Designing a minibinder against a sesame LRR protein

The target was a disease resistance R13L4/SHOC-2-like LRR domain-containing protein from Sesamum.

Target sequence: MGLQGTIAREIGNLSFLAYLDLSNNSFTGLIPNEIGNLIRLHTLKMYYNKLSGHIPNNIGFLRKLERLSLTGNQLSGTLPLDICQHLPALEYLSLSFNELSGNIPTSISMCAKLKVLSLSYNSFSGCIPMAIGNLTQLQTSI

Starting binder sequence: NDDDDEKRSKKFKKTLIRLVKKLVKKVFKEKKPSREKKKKIHLKMEEFLEELTDMDGESDEDKMVAKFRKFIEELMDIVNN

Modelled complex:
């Protein structure tokens, strides 16, 4: 069963964290906006939980983030249009198996260091943007 | 030499990535696992891909094969249970 309940807003008080992995639990509710206070994070993983709501725009404050995985939750809403503009170090982005909607933004090409992109099993509309071809470091997308 | 080894290793990595993606597609098409099993399999594929990209600049194909074998075992465990 793993850990249960919601992710407390006080997690943002742990400002020295470089690595946070809450994956493979039964966390519910929202990803708190306070996650954006963890400005030293290189890795944020919360895959395989029951998280809901939208991906907070405050993730864009995590300038050092290299790995973001939220695969296998109940997240909804659209990808922030400027997510890659604010995450220049991102190498791994995994958001598969959620309820995300809207178009994949053309700004995805601004994640210049991206090596792996996983966006399948969502409710995205439209075509995969041609801008993905500009990701010179990309080794695979799924 | 080191340049040839690096090129061979990059090609080998690309081949393993392609094989894993094709295998998962085939499993989903033929075994038609539940949505929950599809999610678990997809997560294992993501772990494998992340581990392989962490080996950038490494020329140890035996380590890549070991990770591929582990993925295959985990895939079969999920499919069969």
């Amino acid at each position: 069963m793993g850990l249960q309940g919601t992710i407390a807003r006080e997690i943002g008080n742990l400002s020295f964290l470089a690595y946070l992995d809450l994956s493979n639990n039964s966390f519910t509710g929202l990803i708190p906006n306070e996650i954006g206070n963890l400005i030293r994070l290189h890795t944020l993983k919360m895959y395989y939980n029951k998280l809901s709501g939208h991906i907070p725009n405050n993730i864009g404050f995590l300038r050092k983030l290299e790995r973001l995985s939220l695969t296998g939750n109940q997240l909804s809403g659209t990808l922030p249009l400027d997510i890659c503009q604010h995450l220049p170090a991102l190498e791994y982005l995994s958001l598969s198996f959620n309820e995300l909607s809207g178009n994949i933004p053309t700004s995805i090409s601004m994640c210049a260091k991206l090596k792996v992109l996983s966006l399948s099993y969502n409710s995205f509309s439209g075509c995969i943007p041609m801008a993905i071809g500009n990701l010179t470091q990309l080794q695979t997308s799924i | 030499n080191d340049d040839d080894d690096e090129k061979r290793s990059k090609k080998f990595k690309k081949t393993l990535i392609r094989l894993v993606k094709k295998l998962v597609k085939k499993v989903f098409k033929e075994k038609k696992p539940s949505r929950e099993k599809k999610k678990k399999i997809h997560l294992k594929m993501e772990e494998f891909l992340e581990e392989l990209t962490d080996m950038d600049g490494e020329s140890d194909e035996d380590k890549m094969v070991a990770k591929f074998r582990k993925f295959i075992e985990e895939l079969m465990d999920i499919v069969n249970n």

All structures and binding outcomes here were predicted by computer, and none was measured.

The first round put methionine in place of the binder's His42, leucine in place of Met45, isoleucine in place of Leu49 and serine in place of Asn81. This scored below the starting design, which remained the parent sequence. The first three sites lay on helix 2, the main binding helix. Met42 reached the target's Tyr121 but gave up histidine's hydrogen bonds to Ser96 and Ser118, a possible cost.

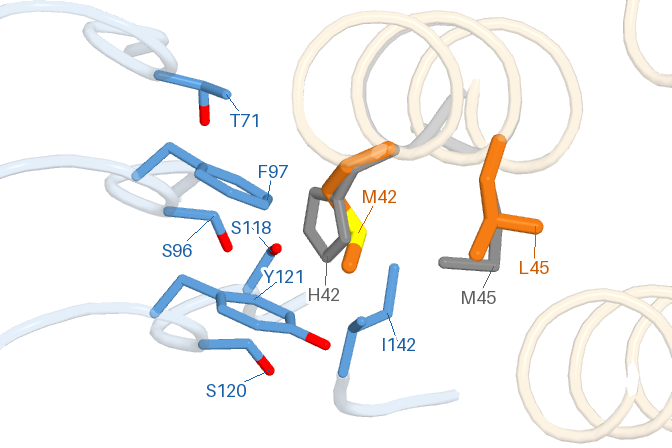
Methionine in place of His42 and leucine in place of Met45, with old side chains gray, new ones orange and target residues, including Ser96, Phe97 and Ile142, blue. Dashes in these pictures mark polar contacts in a single prediction; the text counts only contacts that most of the models share.

Round two tried methionine in place of Lys38, isoleucine in place of Leu49 and tyrosine in place of Glu50. The predicted effect was negative. Tyr50 gained a hydrogen bond to the target's Glu91 but sacrificed salt bridges to Lys45 and Arg67, while Ile49 lost touch with the target's Ile142. The cost could not be assigned to one mutation.

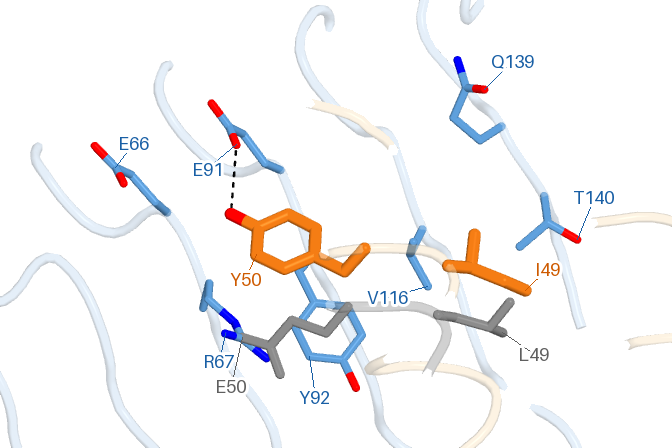
Tyrosine in place of Glu50 and isoleucine in place of Leu49, with target Arg67, Glu91, Tyr92 and Thr140.

Round three introduced isoleucine in place of Leu43, alanine in place of Thr53 and lysine in place of Gly57. The combination was expected to enhance affinity and became the parent sequence. Ile43 lay against the target's Tyr47, Tyr48 and Thr71, just as leucine had. The backbone of Ala53 formed a hydrogen bond to the target's Gln139, and Lys57, in a loop, made no lasting contact. These small shifts did not clearly explain the gain.

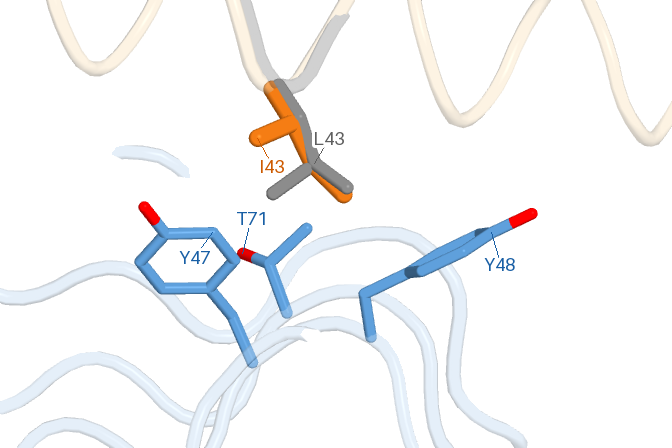
Isoleucine in place of Leu43, with target Tyr47, Tyr48 and Thr71.

In round four came asparagine in place of His42, glutamine in place of Glu46, lysine in place of Glu50 and serine in place of Asp54. The variant scored far below the parent sequence and could not be placed reliably on the target. Three acidic groups had gone at once, including those paired with the target's Lys45, Arg67 and Lys115. Setting a lysine opposite that basic patch may have added repulsion.

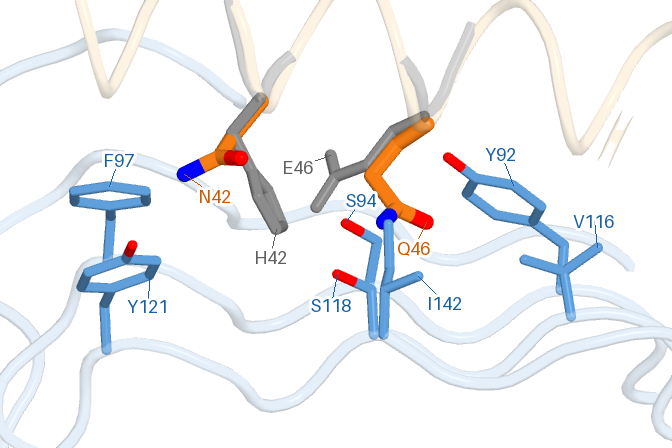
Glutamine in place of Glu46 and asparagine in place of His42, laid onto the earlier design's pose, with target Ser94, Phe97 and Ser118.

Round five combined alanine in place of Arg35, valine in place of Glu36, tyrosine in place of Lys40 and lysine in place of Glu46. It was predicted to be very harmful, and the binder's position was again uncertain. Glu46 had been hydrogen bonded to the target's Thr71, Ser94 and Ser118. A carboxylate accepts bonds from such hydroxyls, whereas lysine's charged tip only donates, so this mutation was a plausible culprit.

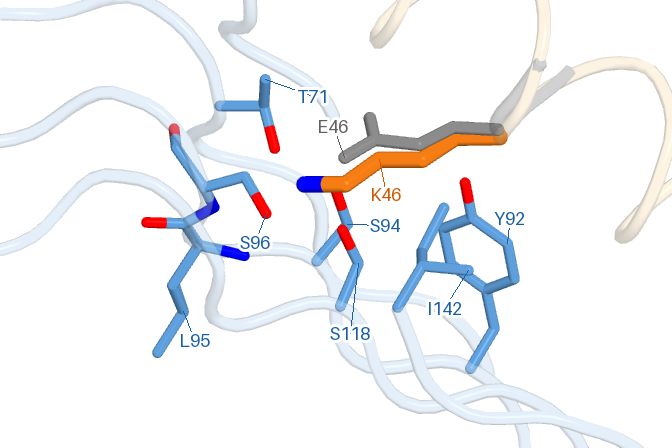
Lysine in place of Glu46, laid onto the earlier design's pose, with target Thr71, Ser94 and Ser118.

Round six used leucine in place of Phe12, glutamine in place of Lys21, methionine in place of His42 and tyrosine in place of Glu50. These were expected to reduce affinity. On helix 1, position 12 stayed clear of the target, and Gln21 kept a hydrogen bond to its Thr140. However, both Gln21 and Met42 lost the target's Ile142, and Tyr50 rested only on Arg67 and Tyr92. Polar bonds had apparently been surrendered for little new packing.

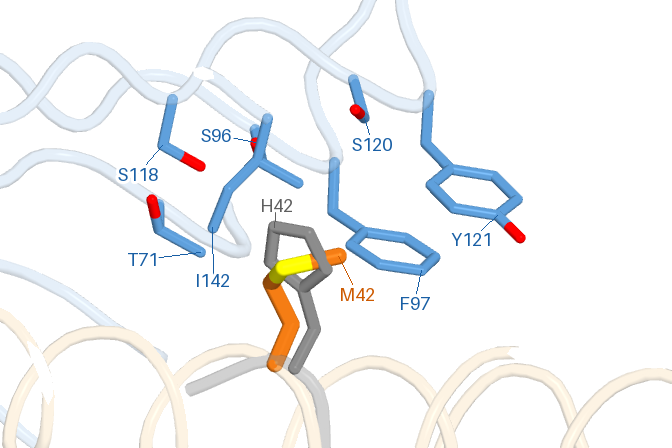
Methionine in place of His42, with target Ser96, Phe97, Ser118 and Tyr121.

With lysine in place of Arg35 and methionine in place of Ile43, round seven had a strongly negative predicted effect. Lys35 no longer rested on the target's Phe97, and Met43 kept Tyr47 and Thr71 but lost Tyr48. A branched side chain may have suited this aromatic patch better than a flexible one, though the lost contacts seemed modest for so large a drop.

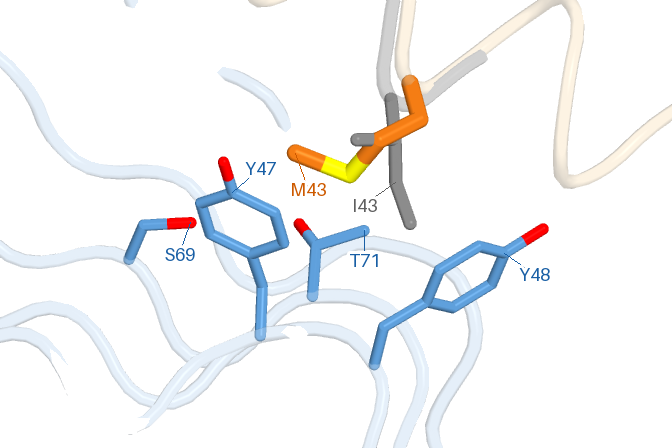
Methionine in place of Ile43, with target Tyr47, Tyr48 and Thr71.

Round eight placed methionine at the binder's position 38 and isoleucine at 39, each in place of a lysine. The pair scored above the parent sequence and was carried forward. Met38 touched the target's Tyr121 as well as Phe97, while Ile39 kept lysine's contacts with Tyr48, Gly72 and Phe97. Neither lysine had formed a salt bridge with the target, so nonpolar side chains probably covered these rings without the cost of burying charge. Met38 had also appeared in round two, and could not be credited alone.

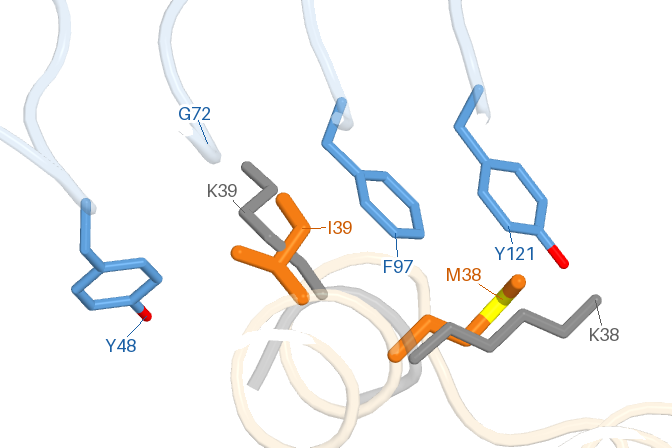
Isoleucine in place of Lys39 and methionine in place of Lys38, with target Tyr48, Gly72, Phe97 and Tyr121.

Round nine brought leucine in place of Ile39, proline in place of Ile43 and glutamine in place of Glu46. It was expected to reduce affinity sharply, and no dependable binding arrangement emerged. Proline lacks the backbone hydrogen that a helix needs and may have distorted helix 2. The carboxylate that had bonded to the target's Thr71 and Ser118 was also gone.

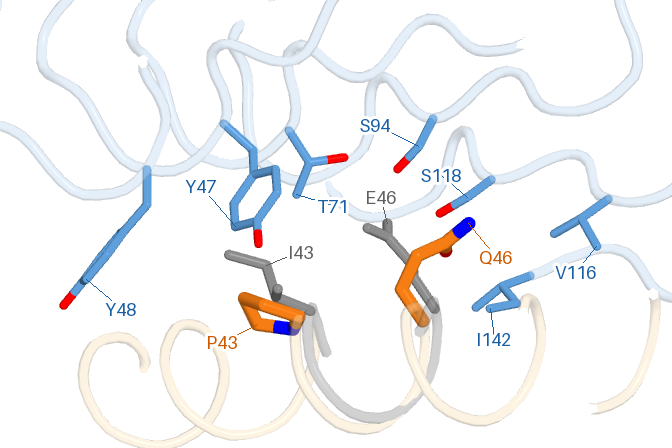
Glutamine in place of Glu46 and proline in place of Ile43, laid onto the earlier design's pose, with target Tyr47, Tyr48, Thr71 and Ser118.

In round ten, leucine in place of Glu46 and arginine in place of Glu50 scored far below the parent sequence. Leu46 touched the target's Ser118 and Ile142 but could offer no side-chain hydrogen bonds. Arg50 turned a salt bridge with the target's Arg67 into a meeting of positive charges. Either could have accounted for the drop.

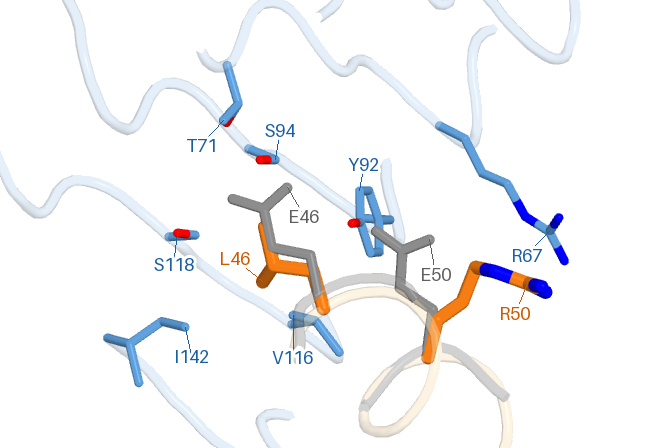
Leucine in place of Glu46 and arginine in place of Glu50, with target Arg67, Thr71 and Ser118.

Round eleven tested tyrosine in place of both Lys21 and Glu46, and was predicted to be very harmful. Tyr21 lost the hydrogen bonds to the target's Thr140 and Ser141. Tyr46 bonded to the backbone of the target's Leu93, but no longer to Thr71 or Ser118. A bulky ring seemed a poor substitute for a carboxylate among those hydroxyls.

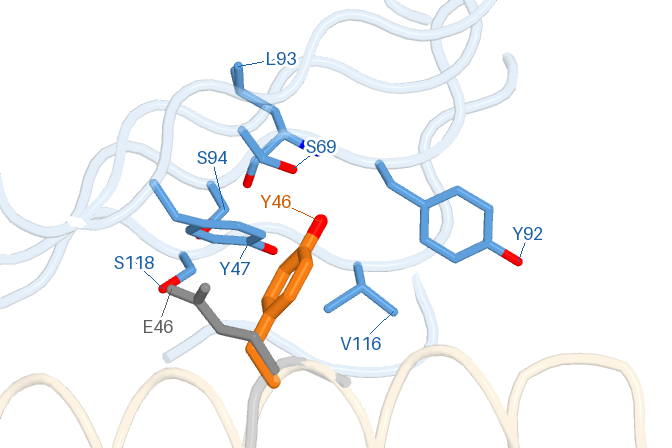
Tyrosine in place of Glu46, with target Leu93, Ser94, Val116 and Ser118.

Round twelve had glutamate in place of Arg35, phenylalanine in place of Glu50 and valine in place of Leu52. It scored level with the parent sequence and was not kept. Positions 35 and 52 only grazed the target before and after. Phe50 spread across the target's Arg67, Glu91, Tyr92, Lys115 and Val116, suggesting that broad packing could offset a lost salt bridge.

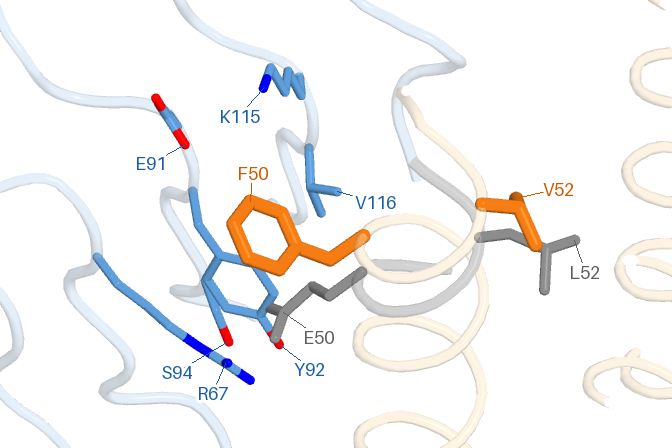
Phenylalanine in place of Glu50 and valine in place of Leu52, with target Arg67, Tyr92, Lys115 and Val116.

For round thirteen, aspartate in place of Glu6, alanine in place of Leu49 and tyrosine in place of Glu50 were predicted to be harmless, with no gain, and the parent sequence stood. Position 6 made no lasting contact. Tyr50 covered the same patch as phenylalanine and added a hydrogen bond to the target's Glu91. Little Ala49, however, lost most of leucine's packing against the target's Val116, Thr140 and Ile142, perhaps cancelling a benefit.

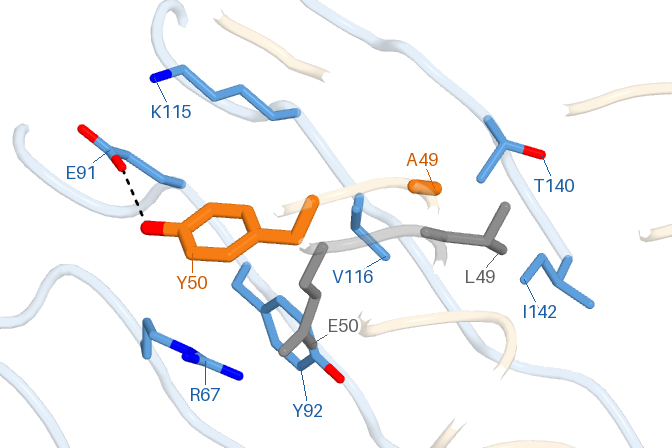
Tyrosine in place of Glu50 and alanine in place of Leu49, with target Glu91, Tyr92, Val116 and Thr140.

Round fourteen put leucine in place of Arg35, valine in place of Glu36 and phenylalanine in place of Asp54. The predicted effect was neutral, and none was retained. Leu35 settled on the target's Phe97, while Val36 just brushed Tyr48. In the loop, Phe54 exchanged a salt bridge to the target's Lys115 and a hydrogen bond to Tyr92 for packing on those residues and their neighbors, apparently an even trade.

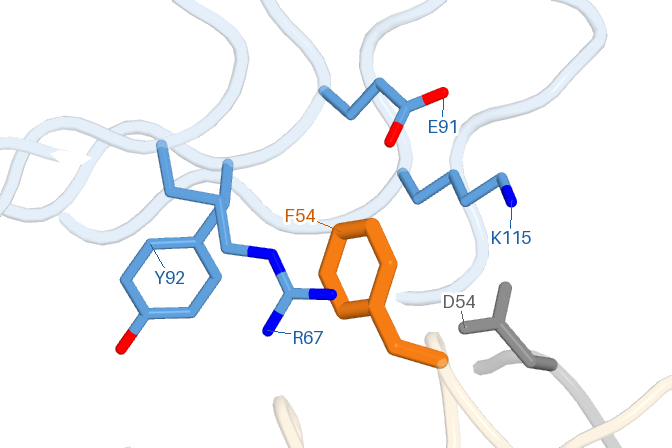
Phenylalanine in place of Asp54, with target Arg67, Glu91, Tyr92 and Lys115.

Round fifteen joined histidine in place of Lys40, methionine in place of His42, isoleucine in place of Leu49 and tyrosine in place of Glu50. The set was predicted to be helpful and became the parent sequence. His40 stayed on the target's Tyr48 and added a hydrogen bond to Asn24. Met42 traded bonds to serines for packing that spanned the target's Phe97, Tyr121 and Ile142. Ile49 touched its Val116, Gln139 and Thr140, and Tyr50 again made broad contact and bonded to Glu91. These last three mutations had all appeared in lower-scoring variants, so their value probably depended on their surroundings.

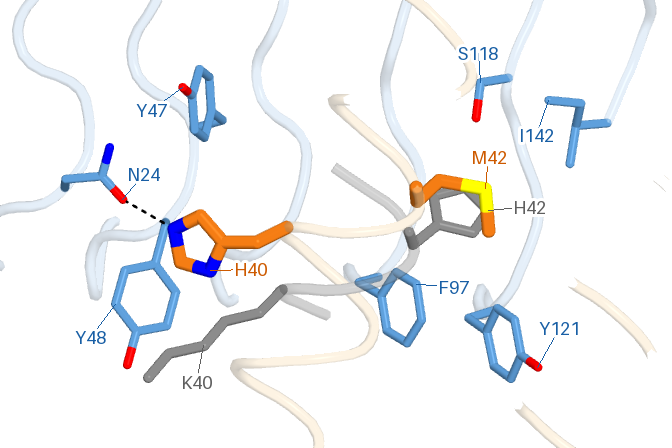
Methionine in place of His42 and histidine in place of Lys40, with target Asn24, Tyr48, Phe97 and Tyr121.

Round sixteen tried leucine in place of Met38 and glutamate in place of Tyr50. This was expected to reduce affinity greatly and was set aside. Leu38 still touched the target's Phe97. Glu50 regained the salt bridge to Arg67, but lost the target's Lys115 and Val116 and sat near its negatively charged Glu91. The contacts pointed to position 50, suggesting that this version of the binder relied on the ring, although neither mutation was tested alone.

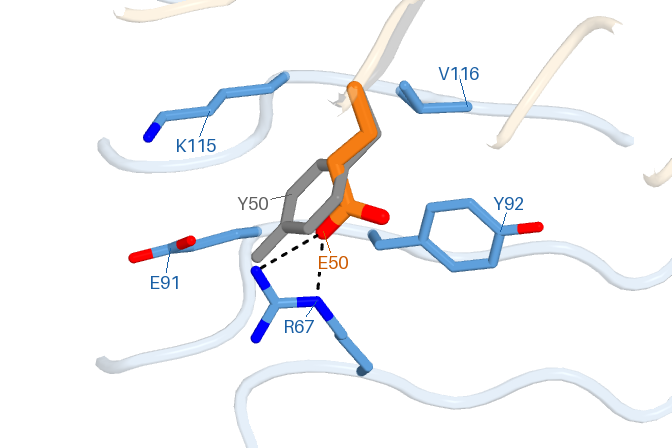
Glutamate in place of Tyr50, with target Arg67, Glu91, Lys115 and Val116.

The best design was therefore that of round fifteen, which also carried the mutations of rounds three and eight. It scored far above the start, and its interface was predicted with confidence.

Final binder sequence: NDDDDEKRSKKFKKTLIRLVKKLVKKVFKEKKPSREKMIHIMIKMEEFIYELADMDKESDEDKMVAKFRKFIEELMDIVNN

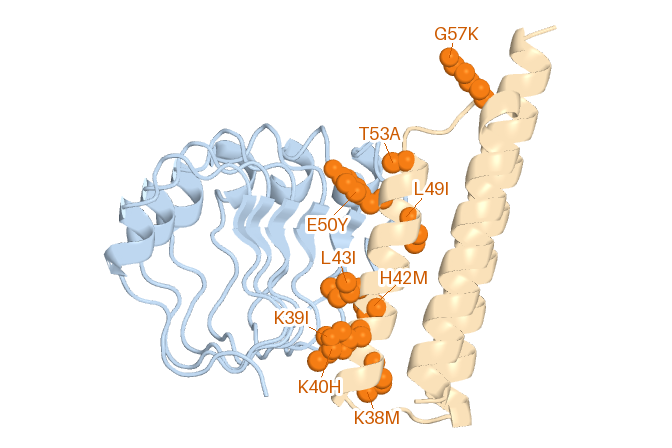
The whole final complex, with the target pale blue, the binder pale orange and side chains that differ from the start as orange spheres.

Overall, the predictions favored an unbroken helix 2 with a glutamate between two largely nonpolar patches. The binder's Glu46 ended up hydrogen bonded to the target's Tyr92, Ser94 and Ser118, and every variant replacing it fared far worse, though always alongside other mutations. On one side, the favored set was Met38, Ile39, Met42 and Ile43 over the target's Tyr47, Tyr48, Phe97 and Tyr121, with His40 reaching its Asn24. On the other, it was a sizable aliphatic residue at binder position 49 and, in that setting, tyrosine at 50, lying across the target's Arg67, Tyr92 and Val116 and bonding to Glu91. From helix 1, Lys21 added a hydrogen bond to the target's Thr140. The predictions argued against losing the carboxylate at binder position 46, against positive charge at 50, and against proline or perhaps methionine at 43.